Designing a minibinder against isopentenyl-diphosphate delta-isomerase

The target is isopentenyl-diphosphate delta-isomerase from Bacteroidota: MMDSVILVDENDNAIGIMEKMEAHEKGQLHRAFSVIVFNSQGEMLIQKRAATKYHSGGLWTNACCSHPTPKEEIELTVRKRLRYEMGIELSPQFVYKFVYQTNLDQNLIEHEVDYVFRGIYDGEPVVNVEEVEAWKFISMADLANEMAANPDQYTYWFKLMVNHPEFQYLVCNQ

The starting binder is: QFFFLAFIKKGKLQVFLFVDDDDDDDDKLEIKLNVDVDGVDDIDEVLEEILKQISGLSEEAQEHVRKGFQLLKERLEENQ

Backbone model:
């Protein structure tokens, strides 16, 4: 069930399904989601991906990412994935989407309509160590400085997400 | 590499803009600002100054910065 993705056209209309690895091997446009979590002080929760992940292992990224499945509402999949990776119980809210394409490790291609969700959490995550090597809350100023100094330590989509104009709107007046 | 983040928190506009073209360290541009702002006109003044400093970058990069500042202004006006 979790191995299939929803294929879309350039207008984000669903046009079929495909096995996840095949979609990444062929560079087929499909839906994905990303979850951004802030605490009440305006710091962002970031995770370091486990080294064993099939791509981008050992890199820092937003709170969690995955793919919606054909048989489940995306909001439910988001809640389940956030709980699975970070031990956080939230119902994050959709805030914006963007499209990107990039080459990944192992000759994979990521070509996604990425649905961005936002939540607020003031507790400590309880991470699934098979998925997450480390975590921290980081101020937006510190994140900006660290990404600039060490861009290779962050996932491609996280850098795009943070650099996206809609992201600026989310951070404003926090 | 092109990185741009701008936001307003507690009446202060913070701007982070970093450009690192290719492997040549001499081609780096770094803009960090933390300035008091009282309204849209102050934001426009910051934008105009940044645009002067990045006039040598691509039109796409300049438009990216303009769009970010436009969204900041829209958010500020909604809250005032």
């Amino acid at each position: 069930m979790m191995d299939s993705v929803i294929l879309v056209d350039e207008n984000d209309n669903a046009i079929g399904i495909m096995e996840k690895m095949e979609a990444h091997e062929k560079g087929q446009l499909h839906r994905a989601f990303s979850v951004i979590v802030f605490n009440s002080q305006g710091e962002m929760l970031i995770q370091k991906r486990a080294a064993t992940k099939y791509h981008s292992g050992g890199l820092w990224t937003n709170a969690c990412c995955s793919h919606p499945t054909p048989k489940e509402e995306i909001e439910l999949t988001v809640r389940k994935r956030l709980r699975y990776e970070m031990g956080i119980e939230l119902s994050p809210q959709f805030v914006y989407k963007f499209v990107y394409q990039t080459n990944l490790d192992q000759n994979l291609i990521e070509h996604e309509v990425d649905y961005v969700f936002r939540g607020i959490y003031d507790g400590e995550p309880v991470v699934n160590v098979e998925e997450v090597e480390a975590w921290k809350f980081i101020s937006m100023a510190d994140l900006a400085n660290e990404m600039a100094a060490n861009p290779d330590q962050y996932t491609y989509w996280f850098k795009l997400m943070v650099n996206h104009p809609e992201f600026q709107y989310l951070v404003c007046n926090q | 590499q092109f990185f741009f983040l701008a936001f307003i928190k507690k009446g202060k506009l913070q701007v982070f803009l970093f450009v690192d073209d290719d492997d040549d360290d001499d081609d780096k541009l770094e803009i960090k600002l933390n300035v008091d702002v009282d309204g849209v006109d102050d934001i426009d003044e910051v934008l105009e100054e940044i645009l002067k400093q990045i006039s040598g970058l691509s039109e796409e990069a300049q438009e990216h910065v303009r769009k970010g500042f436009q969204l900041l202004k829209e958010r500020l006006e909604e809250n005032q």

Every structure and outcome here is a computed prediction, with no experiment to confirm it.

The first round tries F4→Q + L72→Y + R75→W on the binder. F4's backbone hydrogen-bonds to target N163, L72 touches target C172, and R75 touches both C172 and Y169. True or false: predicted binding weakens. True, sharply, and the variant cannot be placed reliably. Two large rings may crowd the binder's second helix against the target.

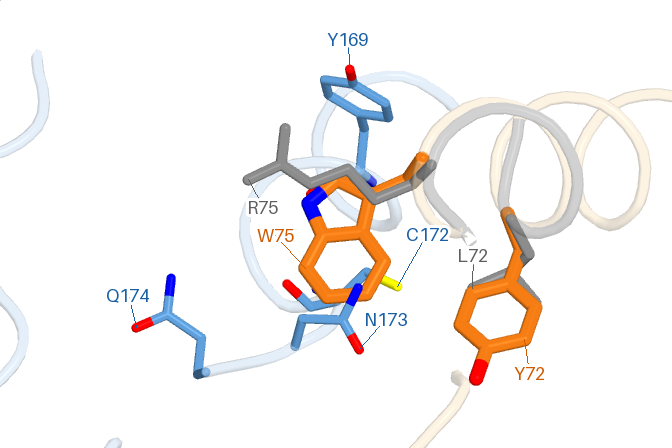
R75→W + L72→Y overlaid on the earlier pose, with old side chains gray, new ones orange, and target Y169, C172 and N173 blue. In every panel, a dashed line is a polar contact in that particular model; the text follows the consensus of the predictions, so the two can differ.

Next comes H64→S + L71→I. Both old residues touch target P165, and H64 also hydrogen-bonds to the target's N163 backbone. Is this bad news for predicted binding? No, it is about neutral. S64 loses its contacts while I71 adds target Q168 and Y169, perhaps compensating. The starting binder remains the working design.

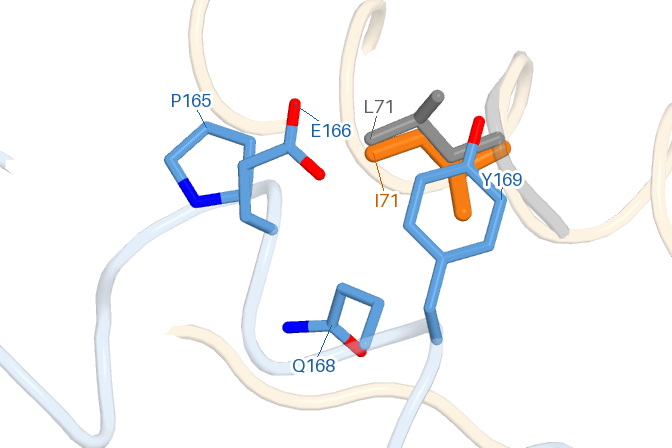
L71→I beside target P165, Q168 and Y169.

K9→G + F16→P replaces a hydrogen bond to the target's Q41 backbone and a ring against target A141 and A144. Is the variant expected to hold on as well? No, far less well, with no dependable pose. Glycine and proline both tend to disrupt strands, so the fold itself may suffer.

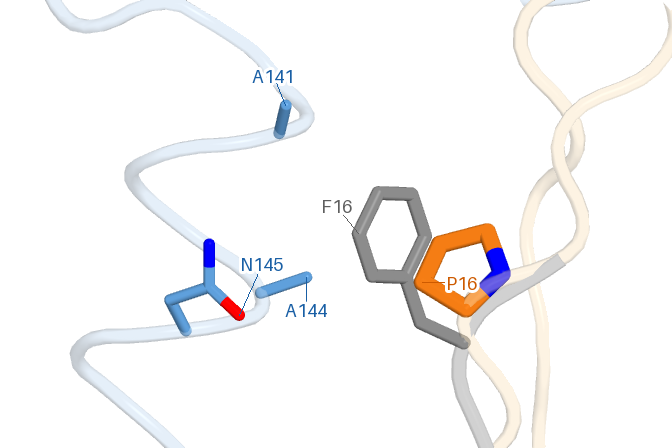
F16→P overlaid on the earlier pose, near target A141 and A144.

In F3→L + D20→I + N34→T, only F3 starts with steady contacts, at target A144 and V162. True or false: predicted binding drops. False, it rises, making this the working design. L3 meets target A144, M147 and N163, I20 reaches target P151, and T34 stays clear. Aliphatic side chains plausibly suit this largely nonpolar patch, though no mutation earns the credit alone.

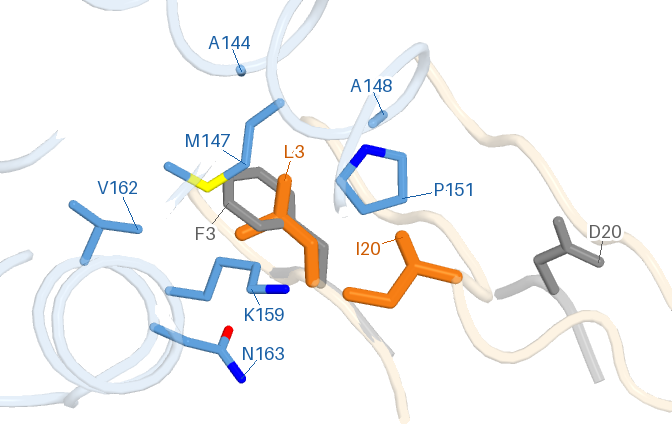
F3→L + D20→I near target A144, M147 and P151.

K9→T + K32→T swaps lysines that hydrogen-bond to the target's Q41 backbone and N145, respectively. Does predicted binding suffer? Yes, and the pose becomes uncertain. Threonine is probably too short to reach either partner.

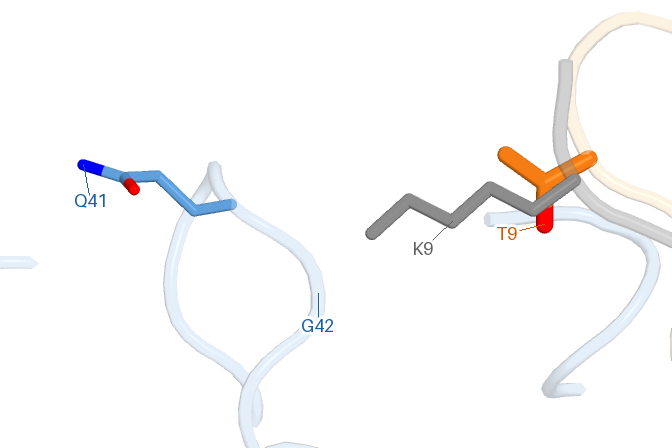
K9→T beside target Q41 and G42.

Now take F7→S + F18→I + H64→V. F7 rests against target M140 and V171, F18 against A144 and A148, and H64 against N163 and P165. Does the modelled grip survive? No, it weakens greatly, leaving no trustworthy placement. Losing both phenyl rings likely uncovers nonpolar target surface.

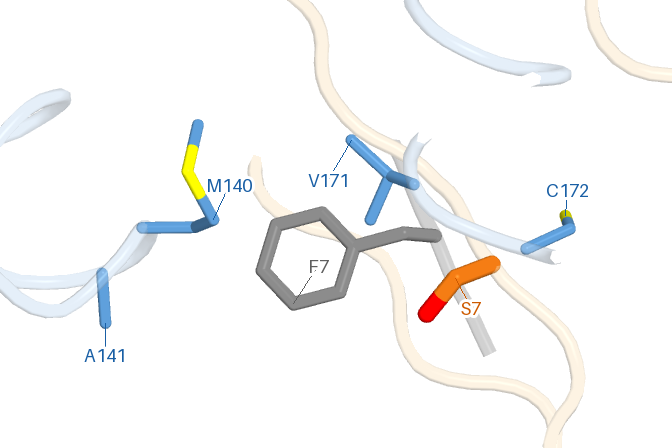
F7→S near target M140 and V171.

A6→Q + F7→M + R75→W alters A6, whose backbone bonds to target Q168, F7 on target M140 and V171, and R75 along target Y169, C172 and N173. True or false: computed binding is weaker. True, much weaker, with no settled pose. Tryptophan at 75 again accompanies a loss, but never on its own.

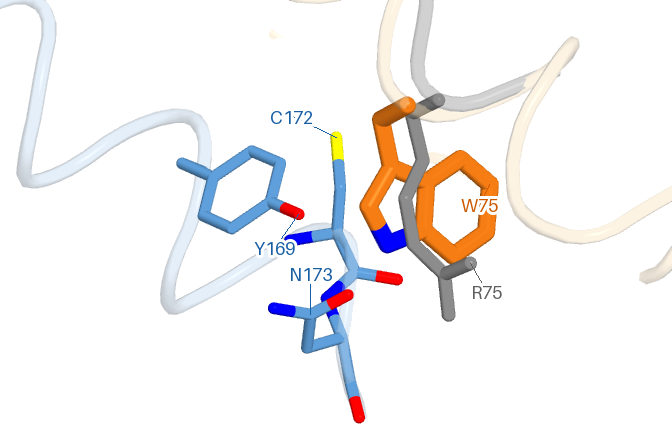
R75→W overlaid on the earlier pose, by target Y169, C172 and N173.

L3→A + L5→I + I8→V stays within the binder's first strand. L3 touches target A144, M147 and N163, L5 touches A144 and F167, and I8 grazes C172. Is this bad for predicted binding? Yes, very, and the placement is unreliable. The substitutions look mild, but shorter or differently branched side chains may leave gaps.

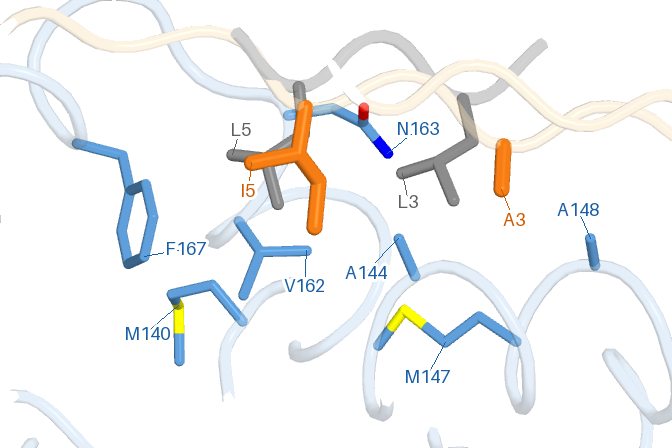
L5→I + L3→A near target A144, M147 and F167.

F7→Y + L76→F changes the ring on target M140 and V171 and a leucine with no lasting target contact. Should the variant hold on as well? Yes, and better by prediction, so it becomes the working design. Y7 keeps the same partners, suggesting that an aromatic ring suits this spot, and F76 gains none. The contacts do not explain the improvement.

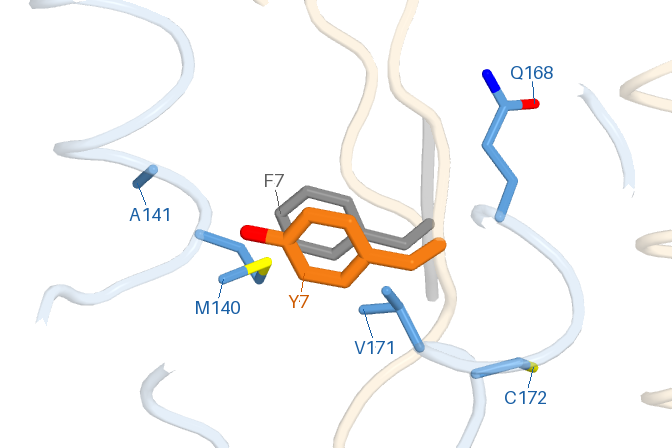
F7→Y beside target M140 and V171.

In D23→E + H64→M + K67→Q, D23 lies in a loop without steady contacts, H64 bonds to target N163, and both H64 and K67 touch target P165. True or false: predicted affinity falls. True, steeply, and no pose is convincing. Changing both neighbors of P165 may unseat the helix, although H64 was replaceable in an earlier combination.

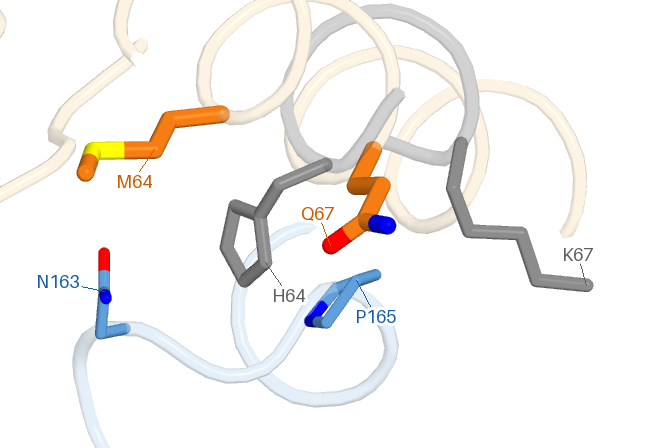
H64→M + K67→Q overlaid on the earlier pose, near target N163 and P165.

F18→D + H64→M + G68→S affects F18 on target A144 and A148, H64 on N163 and P165, and G68, which brushes P165 and Q168. Is that bad news for modelled binding? Yes, it falls a long way, with no clear placement. A charge against alanines is probably costly, and serine may not fit where glycine did.

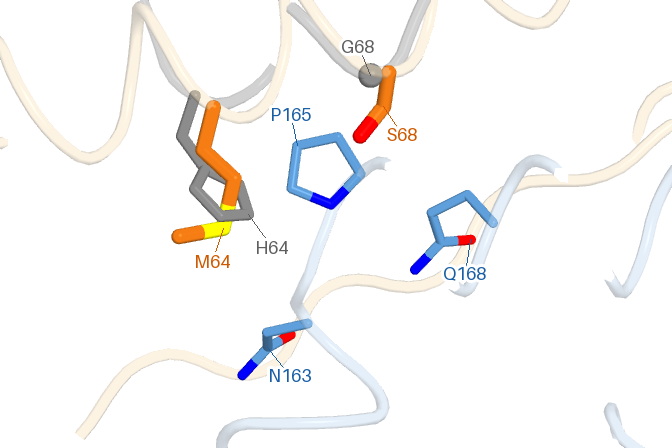
H64→M + G68→S near target N163, P165 and Q168.

Consider Q1→M + D27→K + R75→A. Neither Q1 nor D27 has a steady contact, while R75 lies against target Y169 and C172. Does the predicted hold last? Yes, it strengthens, and the working design takes all three. M1 reaches target P151 and K159, K27 stays clear, and A75 keeps arginine's partners. Binder N79 gains hydrogen bonds to target N173 and the C172 backbone, though binder L3 and F18 slip off target A144. Alanine may let the helix settle closer, and methionine may extend the nonpolar contact.

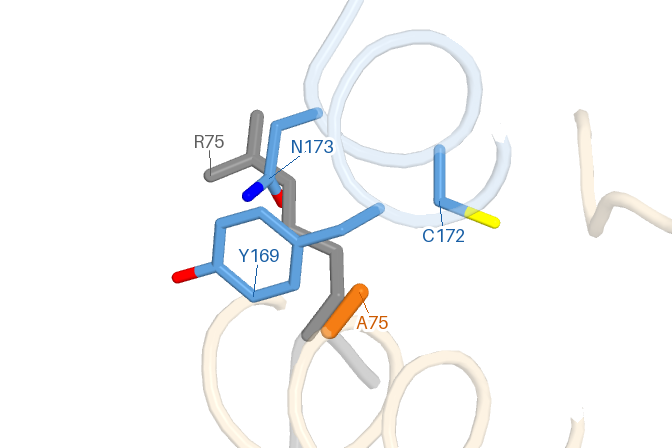
R75→A beside target Y169, C172 and N173.

L72→V + E74→K changes residues that only skim target C172 and Y169, respectively. True or false: the computed binding loosens. False, it tightens, and both mutations join the working design. V72 now sits against C172 and K74 against Y169, perhaps because valine fits compactly and lysine's long chain can lie along a ring. Binder A6 regains its backbone bond to target Q168, while binder N79 loses its bond to C172.

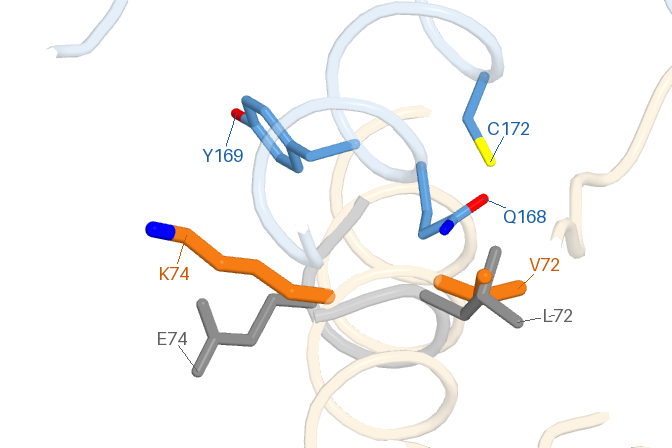
L72→V + E74→K near target Y169 and C172.

F18→V + K67→Q involves the ring over target A144 and A148 and the lysine on target P165. Does this hurt predicted binding? Yes, it does. Q67 keeps P165, but V18 retains only A148, and binder F16 shifts from target A141 toward N145 and A148. Valine probably covers too little of this surface.

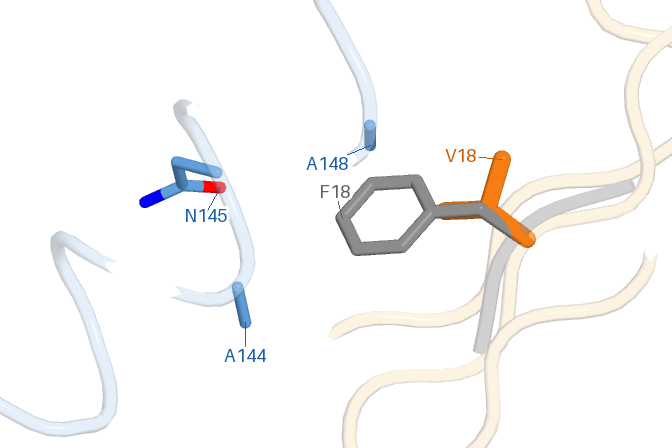
F18→V near target A144 and A148.

In I8→T + L71→V + A75→L, I8 lightly meets target C172, L71 touches P165 and E166, and A75 touches Y169 and C172. Is the variant predicted to hold on as firmly? No, far less firmly. T8 loses contact, V71 moves to target Q168 and Y169, and L75 keeps its partners. Binder V72 and K74 come away from the target, and binder F4 loses a backbone bond to target Q168. Added bulk at 75 may displace the helix.

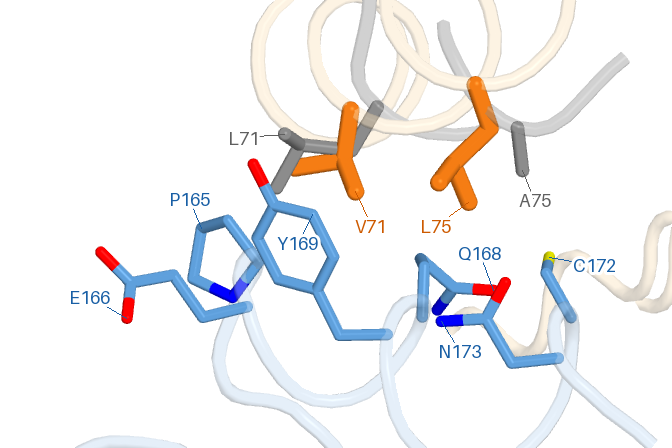
A75→L + L71→V near target P165, Q168, Y169 and C172.

F2→Y + F18→H + K74→R changes F2, whose backbone bonds to target N163, F18 on target A144 and A148, and K74 on target Y169. True or false: predicted binding declines. True, and by a lot. Y2 and R74 keep their contacts, but H18 lets go of A144 and binder M1 leaves target P151. A smaller, more polar ring probably suits the alanines poorly.

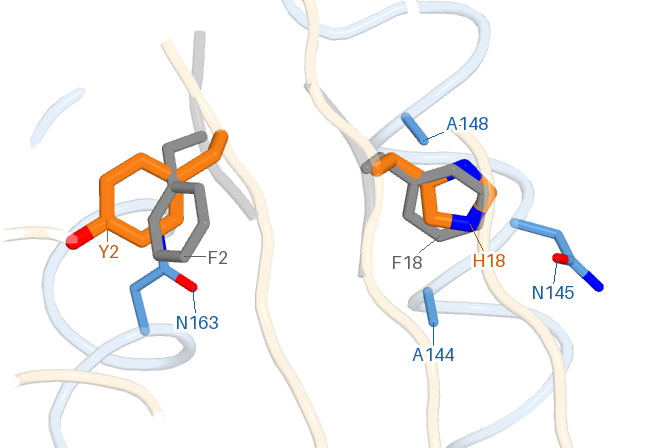
F18→H + F2→Y near target A144, A148 and N163.

L3→Y + K9→R + K32→L replaces L3 against target A144, M147 and A148, and the lysines bonded to target Q41 and N145. Is it bad news for expected binding? Yes, the loss is large and the pose undetermined. Leucine's side chain cannot hydrogen-bond to N145, and tyrosine may fit poorly at 3, although phenylalanine was accommodated there.

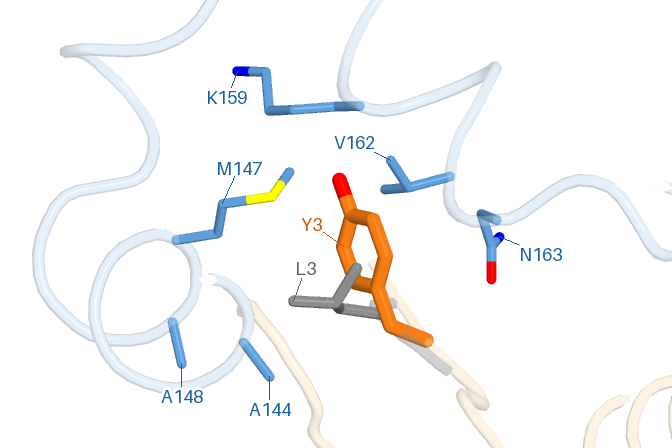
L3→Y near target A144, M147 and A148.

The best design carries Q1→M + F3→L + F7→Y + D20→I + D27→K + N34→T + L72→V + E74→K + R75→A + L76→F. It is predicted to bind far better than the start, with a confidently modelled interface: MFLFLAYIKKGKLQVFLFVIDDDDDDKKLEIKLTVDVDGVDDIDEVLEEILKQISGLSEEAQEHVRKGFQLVKKAFEENQ

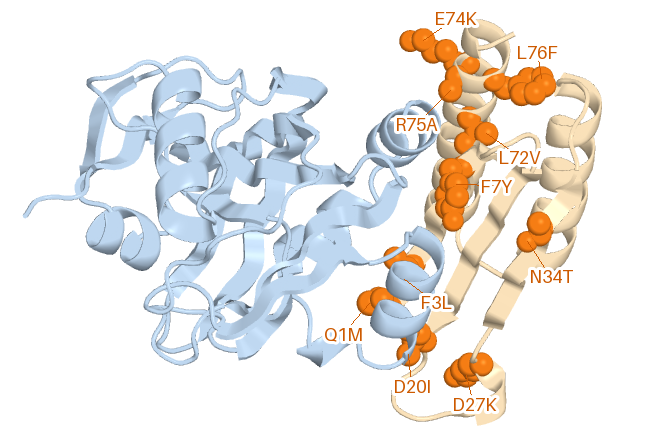
The final complex, with the target pale blue, the binder pale orange, and side chains that differ from the start as orange spheres.

The predictions favor a binder whose first strand makes backbone hydrogen bonds from positions 2, 4 and 6 to target N163 and Q168. Nonpolar side chains cover the target's surface from M140 to P151: binder M1, L3, L5 and I20, with aromatic rings at 7, 16 and 18. Binder K9 and K32 supply hydrogen bonds to target Q41 and N145.

On the binder's second helix, the predictions favor H64, K67 and L71 around target P165, compact V72 and A75 against target C172, and K74 and E78 beside target Y169, with N79 bonding to target N173. They disfavor large rings at 72, leucine or tryptophan at 75, glycine or proline in the contacting strands, and replacing K9, F18 or K32. Because mutations always came in groups, each single-position preference remains an inference.